# Designing an antibody Fv against an FHA domain protein

The target was an FHA domain protein from *Butyrivibrio crossotus*.

Target sequence: MDSESLNKRGYIEGIRGVYAGYIIELEQGEQLIIGSSGSEANLVIRSDNVSSMHCVITCNGIVGSYIVTDFSKEGTYLSDGTRLSYGNPAIVPANTIVYIGDIENAFKVR

Starting Fv, numbered sequentially along each chain: VH: EVKLDETGGGLVQPGRPMKLSCVASGFTFSEYIMNWVRQSPEKGLEWVAQIKNKGAGYETYYSDSVKGRFTISRDDSKSSVYLQMNNLRVEDMGIYYCTGFRARLYYWGQGTSVTVSS VL: DVVMTQTPLSLPVSLGDQASISCRSSQSLLEYNPVNFFRWYLQKPGQSPKVLIYKVSKRESGVPDRFSGSGSGTDFTLKISRVEAEDLGVYFCSQDLPLSFTFGGGTKLEIK

Predicted structure:
């Protein structure tokens, strides 16, 4: 087993909002749960346009993509204009911007 | 090799200004969020100010203890971050570190000493 | 602000002893376990702090495996399985929530 096959990490960059400029590192199996309530989310955005549990992001580092699942009332949107279907995991390629509720909260999956 | 080199500290009387500088090398400075953190025997380590990276629009944030008196700024072309400290107080004295981070990469300078004494 | 309380303030040890340092936050940090906001630092005399542990339990590059971090919620622990002379100094816990950046008061690990 070489060291490169063990380097399956995701990187999620804050583009706009309170996490702007931050890079969040995810290992395989870790879930980034974005939402407005600290009891339901592990990345908290306190905004009226963000559901208490808004969406879940996991990485697929081997193939350079991410899985994003929306659980929101306000919507989770991709930079290509797509609004994600509630509860349905979506494969999201690297360099896509994911909007959480509106354009004021944005993350790039790297 | 990564380096953060703080300068500008020294002895200053209460009420007077002082400007600290920090020059960085060994990493892509414009991608890093930069901070000033100070250390004193009474208060330990205390965050002072932050300036966001280029991608985040260079927004600035301050601790309540320095808000209105201190100004953080940066010049990416010189790989430098600055702290303008006005109306210094005795409680501002300590060792001032510039720090930078990006993901898990966290860098600290060696610090510059600020003594506030009449 | 989130207050970080470390115990003990001073920890005298003999070389080879196990050491345990506690950090308690005034608010739950549970939402940050997969996010890299909780760290342990070591500051040796005359030096700036250096990161030992990030994300509660992940060792920084070059940190020996005798260091381990654990905890969740409000209670966090750093353990050193066998203290060596290079481990002496002051240990700090920290959290840097986007709205708040706070440090523990420090724990001095010293030879008794």
């Amino acid at each position: 087993m070489d060291s490169e096959s063990l380097n399956k990490r995701g990187y999620i960059e804050g583009i706009r909002g309170v996490y702007a400029g931050y890079i969040i590192e995810l290992e395989q199996g870790e879930q980034l749960i974005i939402g407005s309530s600290g009891s339901e989310a592990n990345l908290v955005i306190r905004s009226d346009n963000v559901s208490s549990m808004h969406c879940v992001i996991t990485c697929n580092g081997i193939v350079g993509s991410y899985i994003v699942t929306d659980f929101s009332k306000e919507g989770t949107y991709l930079s290509d204009g797509t609004r994600l279907s509630y509860g349905n995991p979506a494969i999201v390629p690297a360099n896509t911007i994911v909007y959480i509720g509106d354009i004021e909260n944005a993350f790039k999956v790297r | 090799e990564v380096k953060l080199d703080e300068t500008g500290g020294g002895l200053v009387q209460p009420g007077r200004p002082m400007k600290l500088s920090c020059v960085a090398s060994g990493f892509t400075f414009s991608e890093y969020i930069m901070n000033w953190v100070r250390q004193s025997p009474e208060k330990g380590l205390e965050w002072v100010a932050q300036i966001k990276n280029k991608g985040a629009g260079y927004e600035t944030y301050y601790s309540d203890s320095v808000k209105g008196r201190f100004t953080i700024s940066r010049d990416d072309s010189k790989s430098s971050v600055y702290l303008q400290m006005n109306n210094l107080r005795v409680e501002d004295m300590g060792i001032y570190y510039c720090t930078g981070f990006r993901a898990r990469l966290y860098y600290w300078g060696q610090g510059t000493s600020v003594t506030v004494s009449s | 602000d989130v207050v970080m309380t470390q115990t003990p303030l001073s920890l005298p040890v003999s070389l080879g002893d196990q050491a345990s340092i506690s950090c308690r936050s005034s608010q739950s940090l549970l939402e940050y376990n997969p996010v890299n906001f909780f760290r342990w630092y070591l500051q040796k005399p005359g030096q700036s702090p250096k990161v030992l542990i990030y994300k509660v339990s992940k060792r920084e590059s070059g940190v020996p495996d005798r260091f381990s971090g654990s905890g969740s919620g409000t209670d966090f622990t750093l353990k050193i399985s066998r203290v060596e002379a290079e481990d002496l100094g002051v240990y700090f816990c920290s959290q840097d929530l986007p709205l708040s950046f706070t440090f523990g008061g420090g724990t001095k690990l010293e030879i008794k």

All structures and effects were computed, and none was measured by experiment.

## Heavy-chain I to S at position 33 and K to M at position 52

Modeling suggested that, upon these changes, the binder lost affinity. In the starting design, heavy-chain I33 (CDR-H1) lay against target G21 and Y22, and K52 (CDR-H2) hydrogen-bonded to the backbone of target A20. Serine offers less nonpolar surface and methionine cannot donate that bond, so either could have mattered. The variant could not be placed reliably.

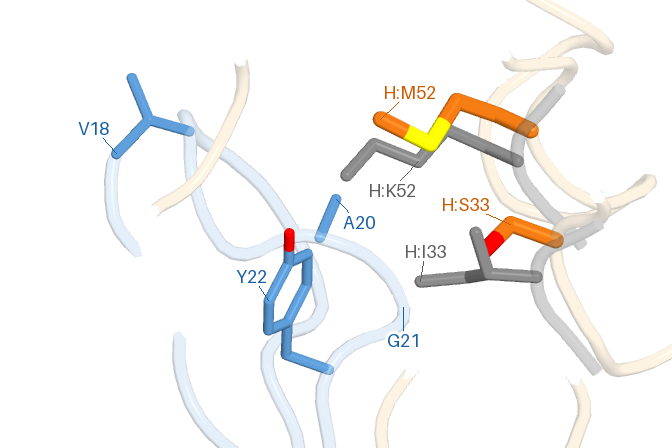
Heavy-chain K to M at position 52 and I to S at position 33, overlaid on the earlier pose, with old side chains gray, new ones orange and target V18, A20, G21 and Y22 blue. Dashes in these pictures mark polar contacts in a single prediction; some don't hold up in repeat predictions, and the text doesn't count them.

## Light-chain P to N at position 34 and P to W at position 98

This variant seemed, in prediction, to bind less strongly than the incumbent, the best design so far. Light-chain P34 (CDR-L1) had rested on target L26 and N42, and P98 (CDR-L3) on target Y19 and Y22. Replacing both prolines may have loosened the loops, though the new pose was too uncertain to tell.

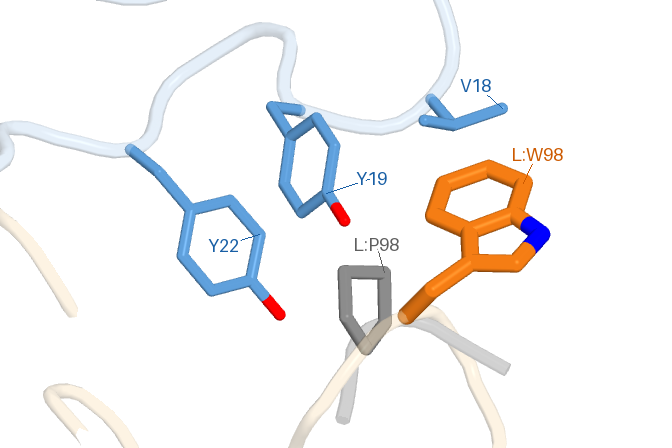
Light-chain P to W at position 98, with target V18, Y19 and Y22.

## Heavy-chain K to L at position 52

The predicted verdict on leucine here was an impaired binder. No dependable pose emerged. Leucine cannot replace the lysine's hydrogen bond to target A20, and this lone change suggested that the backbone there needed a polar partner.

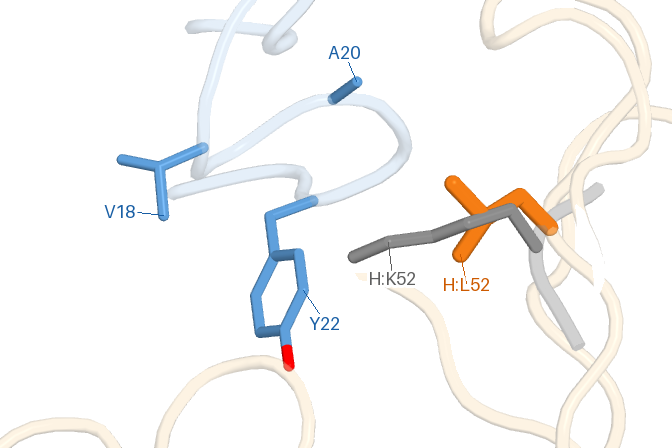
Heavy-chain K to L at position 52, with target V18, A20 and Y22.

## Heavy-chain F to G at position 101; light-chain Y to G at position 32

With both glycines, the binder was modeled to lose affinity. Heavy-chain F101 (CDR-H3) had packed against target Y22, while light-chain Y32 only grazed target N42. Lost aromatic packing or floppier loops could have been responsible, but the variant's placement was unresolved.

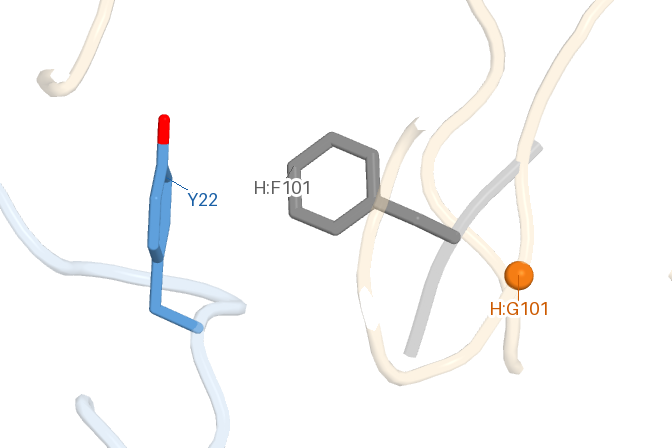
Heavy-chain F to G at position 101, overlaid on the earlier pose, with target Y22.

## Heavy-chain K to R at position 52; light-chain F to L at position 38

This variant was expected to bind more strongly and became the incumbent. Heavy-chain R52 kept the bond to target A20, added one to the backbone of V18 and packed on Y22. Arginine's flat, multi-donor tip can bridge backbone carbonyls, which plausibly helped. Heavy-chain Q50 also gained a hydrogen bond to target Y22, while light-chain F37 left that ring. Light-chain position 38 made no steady target contact either way, although an indirect contribution remained possible.

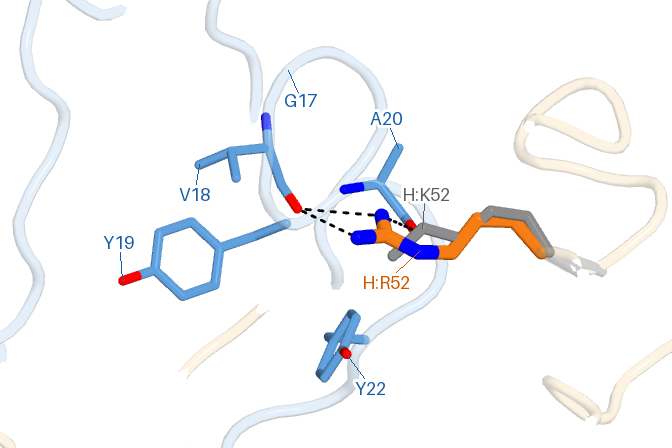
Heavy-chain K to R at position 52, with target G17 through A20 and Y22.

## Heavy-chain G to N at position 55; light-chain L to F at position 99

The computed verdict was an equivalent binder, and the incumbent stayed. Heavy-chain N55 reached target E13 with a new hydrogen bond, and light-chain F99 packed on target V18 as leucine had. Heavy-chain N53 engaged target G21 and light-chain K58 paired with target E30, but heavy-chain Q50 lost its bond to target Y22. Gains and losses may have canceled.

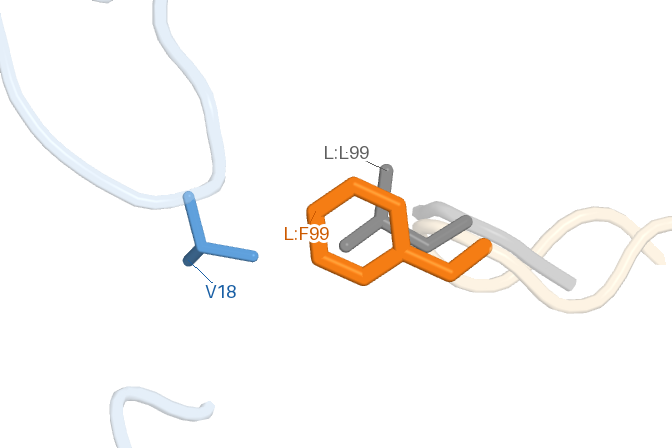
Light-chain L to F at position 99, with target V18.

## Heavy-chain R to G at position 52 and L to Y at position 105; light-chain Y to Q at position 32 and K to R at position 55

Modeling suggested a large loss of affinity upon these changes, with no trustworthy pose. Glycine removed the heavy-chain arginine that held target V18, A20 and Y22, a likely but unisolated cause. Light-chain K55 (CDR-L2) had formed a salt bridge with target E30, whereas the other two positions had little or no contact.

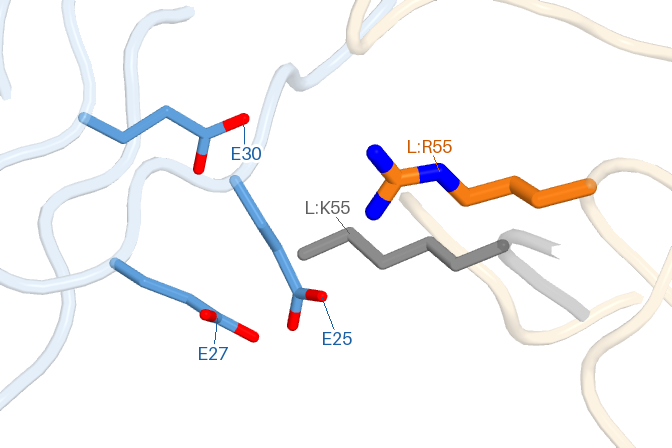
Light-chain K to R at position 55, with target E25, E27 and E30.

## Heavy-chain A to T at position 56

The threonine variant was predicted to bind less strongly than the incumbent. Alanine had packed on target A20, and threonine touched G21 as well. The contacts did not explain the loss, though a branched side chain may have fitted this spot poorly.

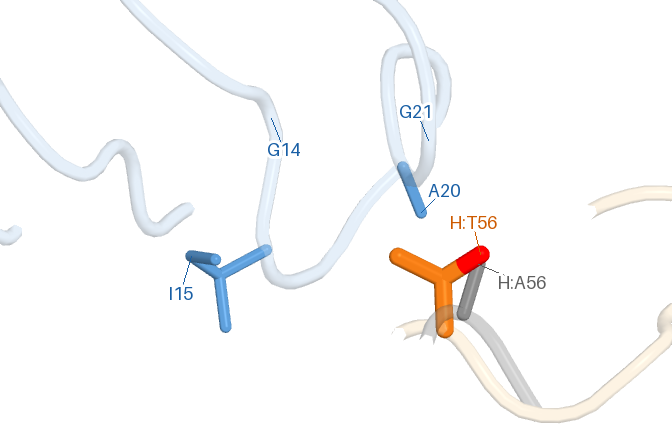
Heavy-chain A to T at position 56, with target G14, I15, A20 and G21.

## Heavy-chain N to Y at position 53

The modeled verdict on tyrosine was an impaired binder. Asparagine had only brushed target G21, whereas tyrosine packed on it and hydrogen-bonded to target E13. Why these added contacts failed to help was unclear.

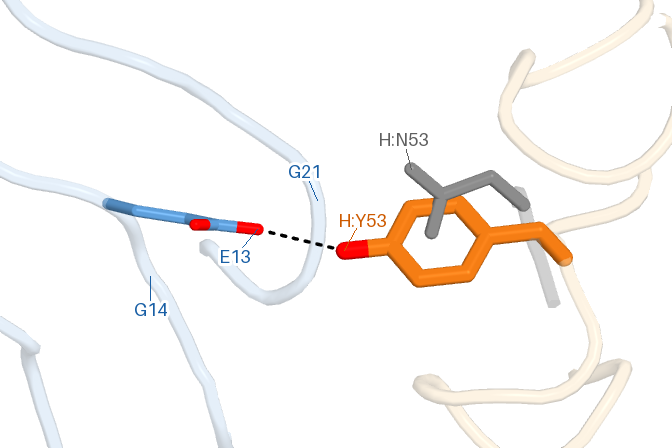
Heavy-chain N to Y at position 53, with target E13, G14 and G21.

## Light-chain V to F at position 35

Modeling suggested that the binder retained its affinity with phenylalanine, so valine stayed. Valine had scarcely reached target E25, while the ring spread across target L26, E30, Q31, L32 and N42. This partly polar patch apparently tolerated bulk without rewarding it.

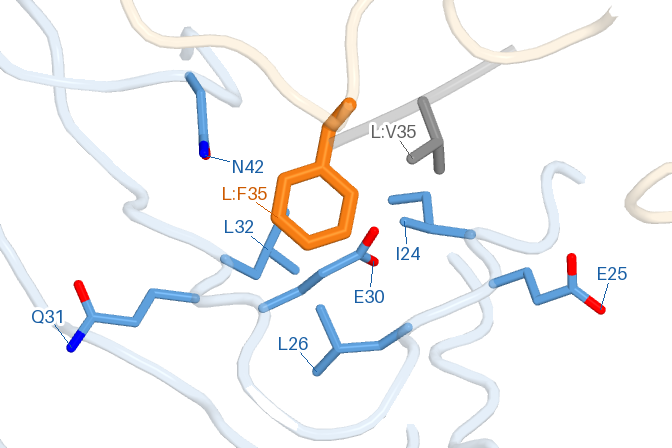
Light-chain V to F at position 35, with target I24 through L26, E30 through L32 and N42.

## Heavy-chain I to W at position 33 and R to L at position 102

This variant seemed to bind less strongly in the model. Heavy-chain W33 kept the packing on target G21 and Y22 and bonded to the G21 backbone, while L102 rested on target I23 as arginine had. The pose shifted, bringing new contacts that included a salt bridge from heavy-chain E31 to target R110. However, heavy-chain R52 lost both backbone bonds and Q50 lost its bond to target Y22, which probably outweighed the gains.

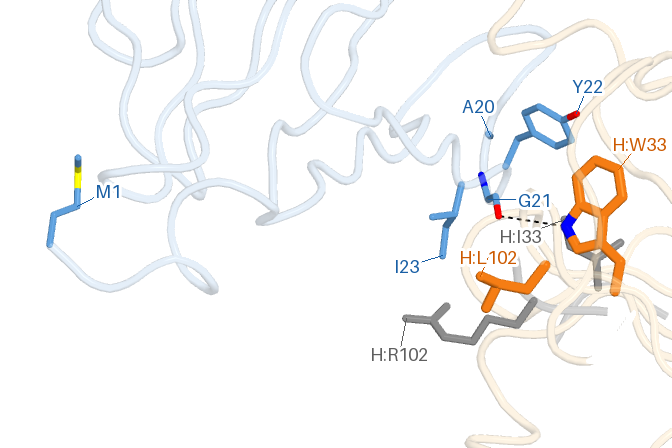
Heavy-chain I to W at position 33 and R to L at position 102, with target M1 and A20 through I23.

## Heavy-chain R to Y at position 52; light-chain L to I at position 99

The predicted verdict was a severely impaired binder, lacking a reliable pose. Tyrosine could hardly reproduce arginine's bonds to both target V18 and A20, making it the likelier cause. Light-chain L99 had also packed on target V18, however, so its replacement could have contributed.

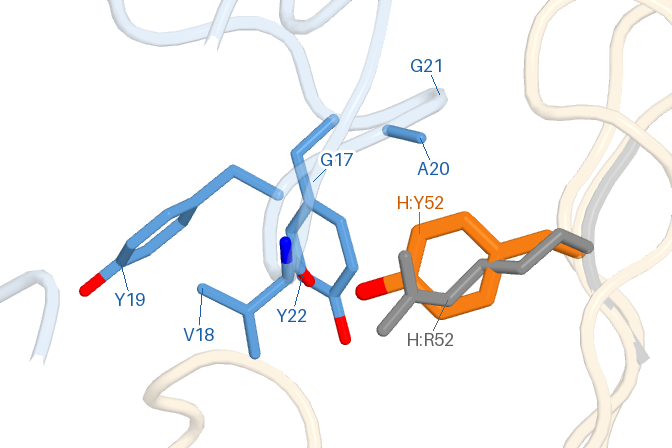
Heavy-chain R to Y at position 52, overlaid on the earlier pose, with target G17 through Y22.

## Heavy-chain Q to R at position 50 and L to I at position 105; light-chain Y to S at position 32 and N to L at position 33

Upon these changes, modeled affinity fell sharply and the binder's placement became uncertain. Heavy-chain Q50 had hydrogen-bonded to target Y22, and an arginine there may have crowded or repelled nearby R52. Heavy-chain L105 had no steady contact, and both light-chain residues had only skimmed target N42. No single cause could be assigned.

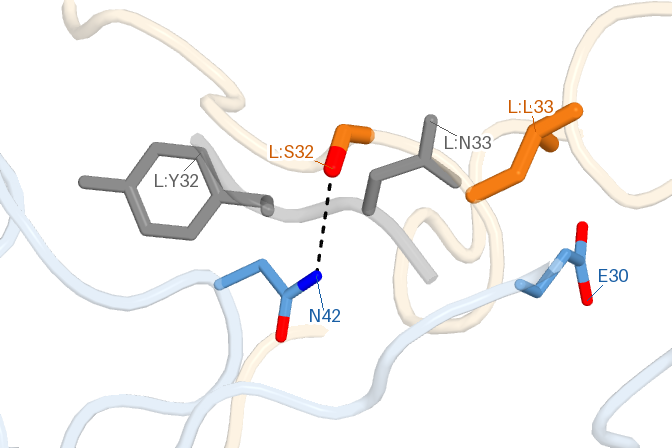
Light-chain N to L at position 33 and Y to S at position 32, with target E30 and N42.

## Heavy-chain R to H at position 104

The histidine variant was predicted to bind more strongly and became the incumbent. This CDR-H3 arginine had sat near target R9, another positive charge. Histidine, shorter and mostly neutral, probably eased that repulsion while hydrogen-bonding to and packing on target E25. Heavy-chain A103 also met target E25 and light-chain N33 settled on target N42, although light-chain K58 lost its salt bridge with target E27.

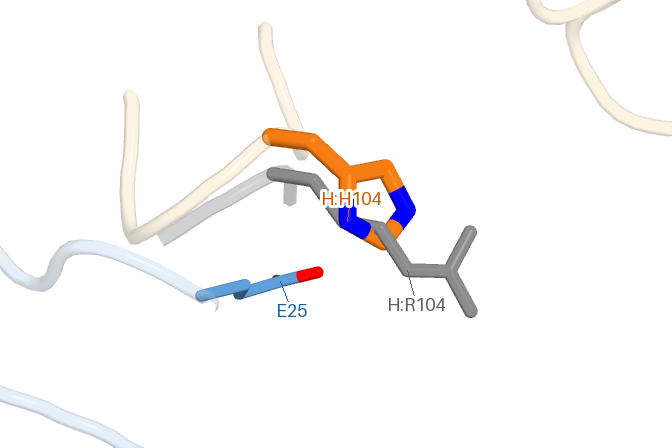
Heavy-chain R to H at position 104, with target E25.

## Light-chain N to L at position 36 and L to Q at position 97

The computed verdict was an improved binder, and both changes were kept. Light-chain N36 had made no steady contact, but leucine packed on target I24, N42 and L43, a largely nonpolar patch that likely suited it. Position 97 gave up a faint contact with target Y22.

The pose shifted, and light-chain L29 formed backbone-to-backbone hydrogen bonds with target G38 and S39. Light-chain L30, P34 and V35 lost their packing on target N42, L26 and I24, respectively. Neither change was tested alone.

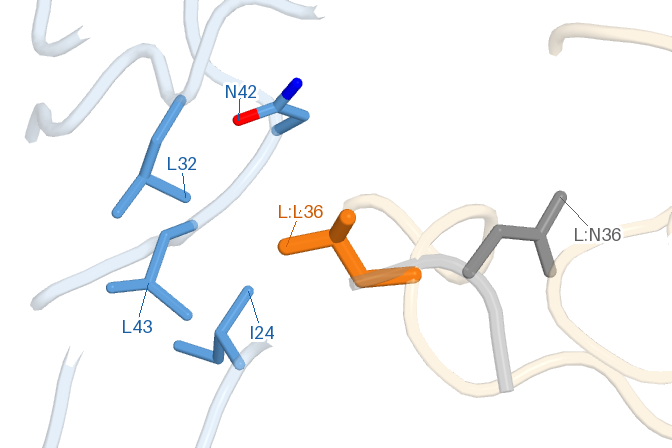
Light-chain N to L at position 36, with target I24, L32, N42 and L43.

## Light-chain L to E at positions 30, 35 and 99 and D to L at position 96

Strictly, position 35 went from V to E, while positions 30 and 99 went from L to E and position 96 from D to L. Modeling suggested that the binder gained affinity, and all four changes were kept. Light-chain L30 had only brushed target S36 through S39. Glutamate hydrogen-bonded to target S37 and S39, with its backbone bonding to target G38 and R46, so a polar residue appeared to suit this loop.

Light-chain L96 kept aspartate's packing on target Y22 but not its hydrogen bond, while heavy-chain Q50 and the light-chain P98 backbone gained bonds to that tyrosine. Light-chain E35 made no steady contact, and E99 only grazed target V18. The credit could not be divided.

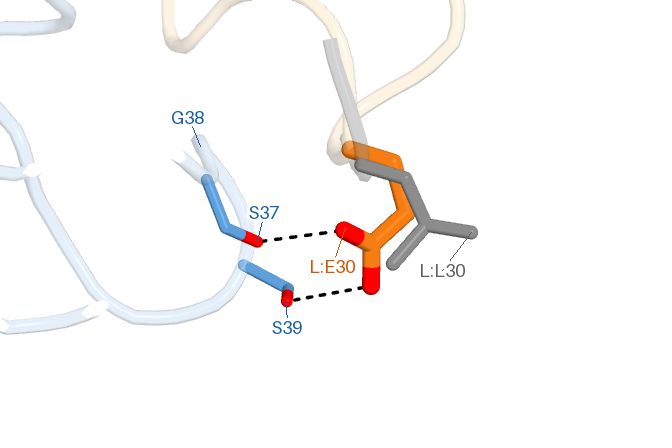
Light-chain L to E at position 30, with target S37, G38 and S39.

## The final design

This last variant was the best overall, predicted to bind far better than the start and with a confidently modeled interface. It carried heavy-chain R52 and H104 and light-chain E30, E35, L36, L38, L96, Q97 and E99.

Final sequence: VH: EVKLDETGGGLVQPGRPMKLSCVASGFTFSEYIMNWVRQSPEKGLEWVAQIRNKGAGYETYYSDSVKGRFTISRDDSKSSVYLQMNNLRVEDMGIYYCTGFRAHLYYWGQGTSVTVSS VL: DVVMTQTPLSLPVSLGDQASISCRSSQSLEEYNPELFLRWYLQKPGQSPKVLIYKVSKRESGVPDRFSGSGSGTDFTLKISRVEAEDLGVYFCSQLQPESFTFGGGTKLEIK

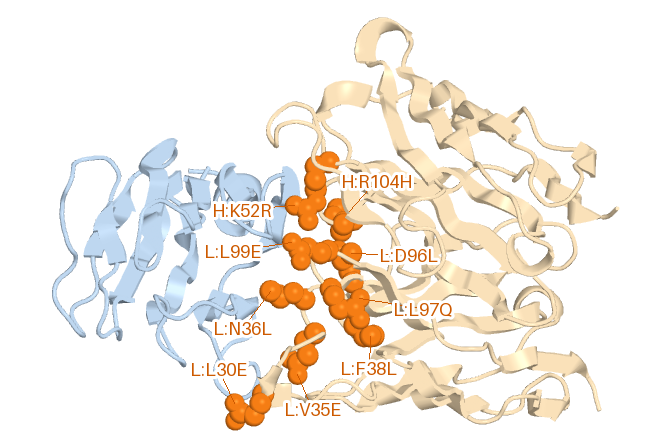
The final complex, with the target pale blue, the binder pale orange and side chains differing from the start as orange spheres.

## What the predictions favored

The interface centered on target Y22, surrounded by heavy-chain I33, R52 and F101 and light-chain F37 and L96, with hydrogen bonds from heavy-chain Q50 and the light-chain P98 backbone. The predictions favored a long, positive donor at heavy-chain 52, preferably arginine, for the backbone of target V18 and A20. They favored histidine over arginine at heavy-chain 104, facing target E25 near R9.

In the light chain, the best combinations had leucine at 36 for target I24 and L43, and glutamate at 30 for the serine-rich loop. Lysines at 55 and 58 complemented target E27 and E30.

The predictions disfavored losing the positive donor at heavy-chain 52, introducing tyrosine at 53 or threonine at 56, and shifting the pose at the expense of the R52 bonds. Extra contacts alone did not ensure better predicted binding.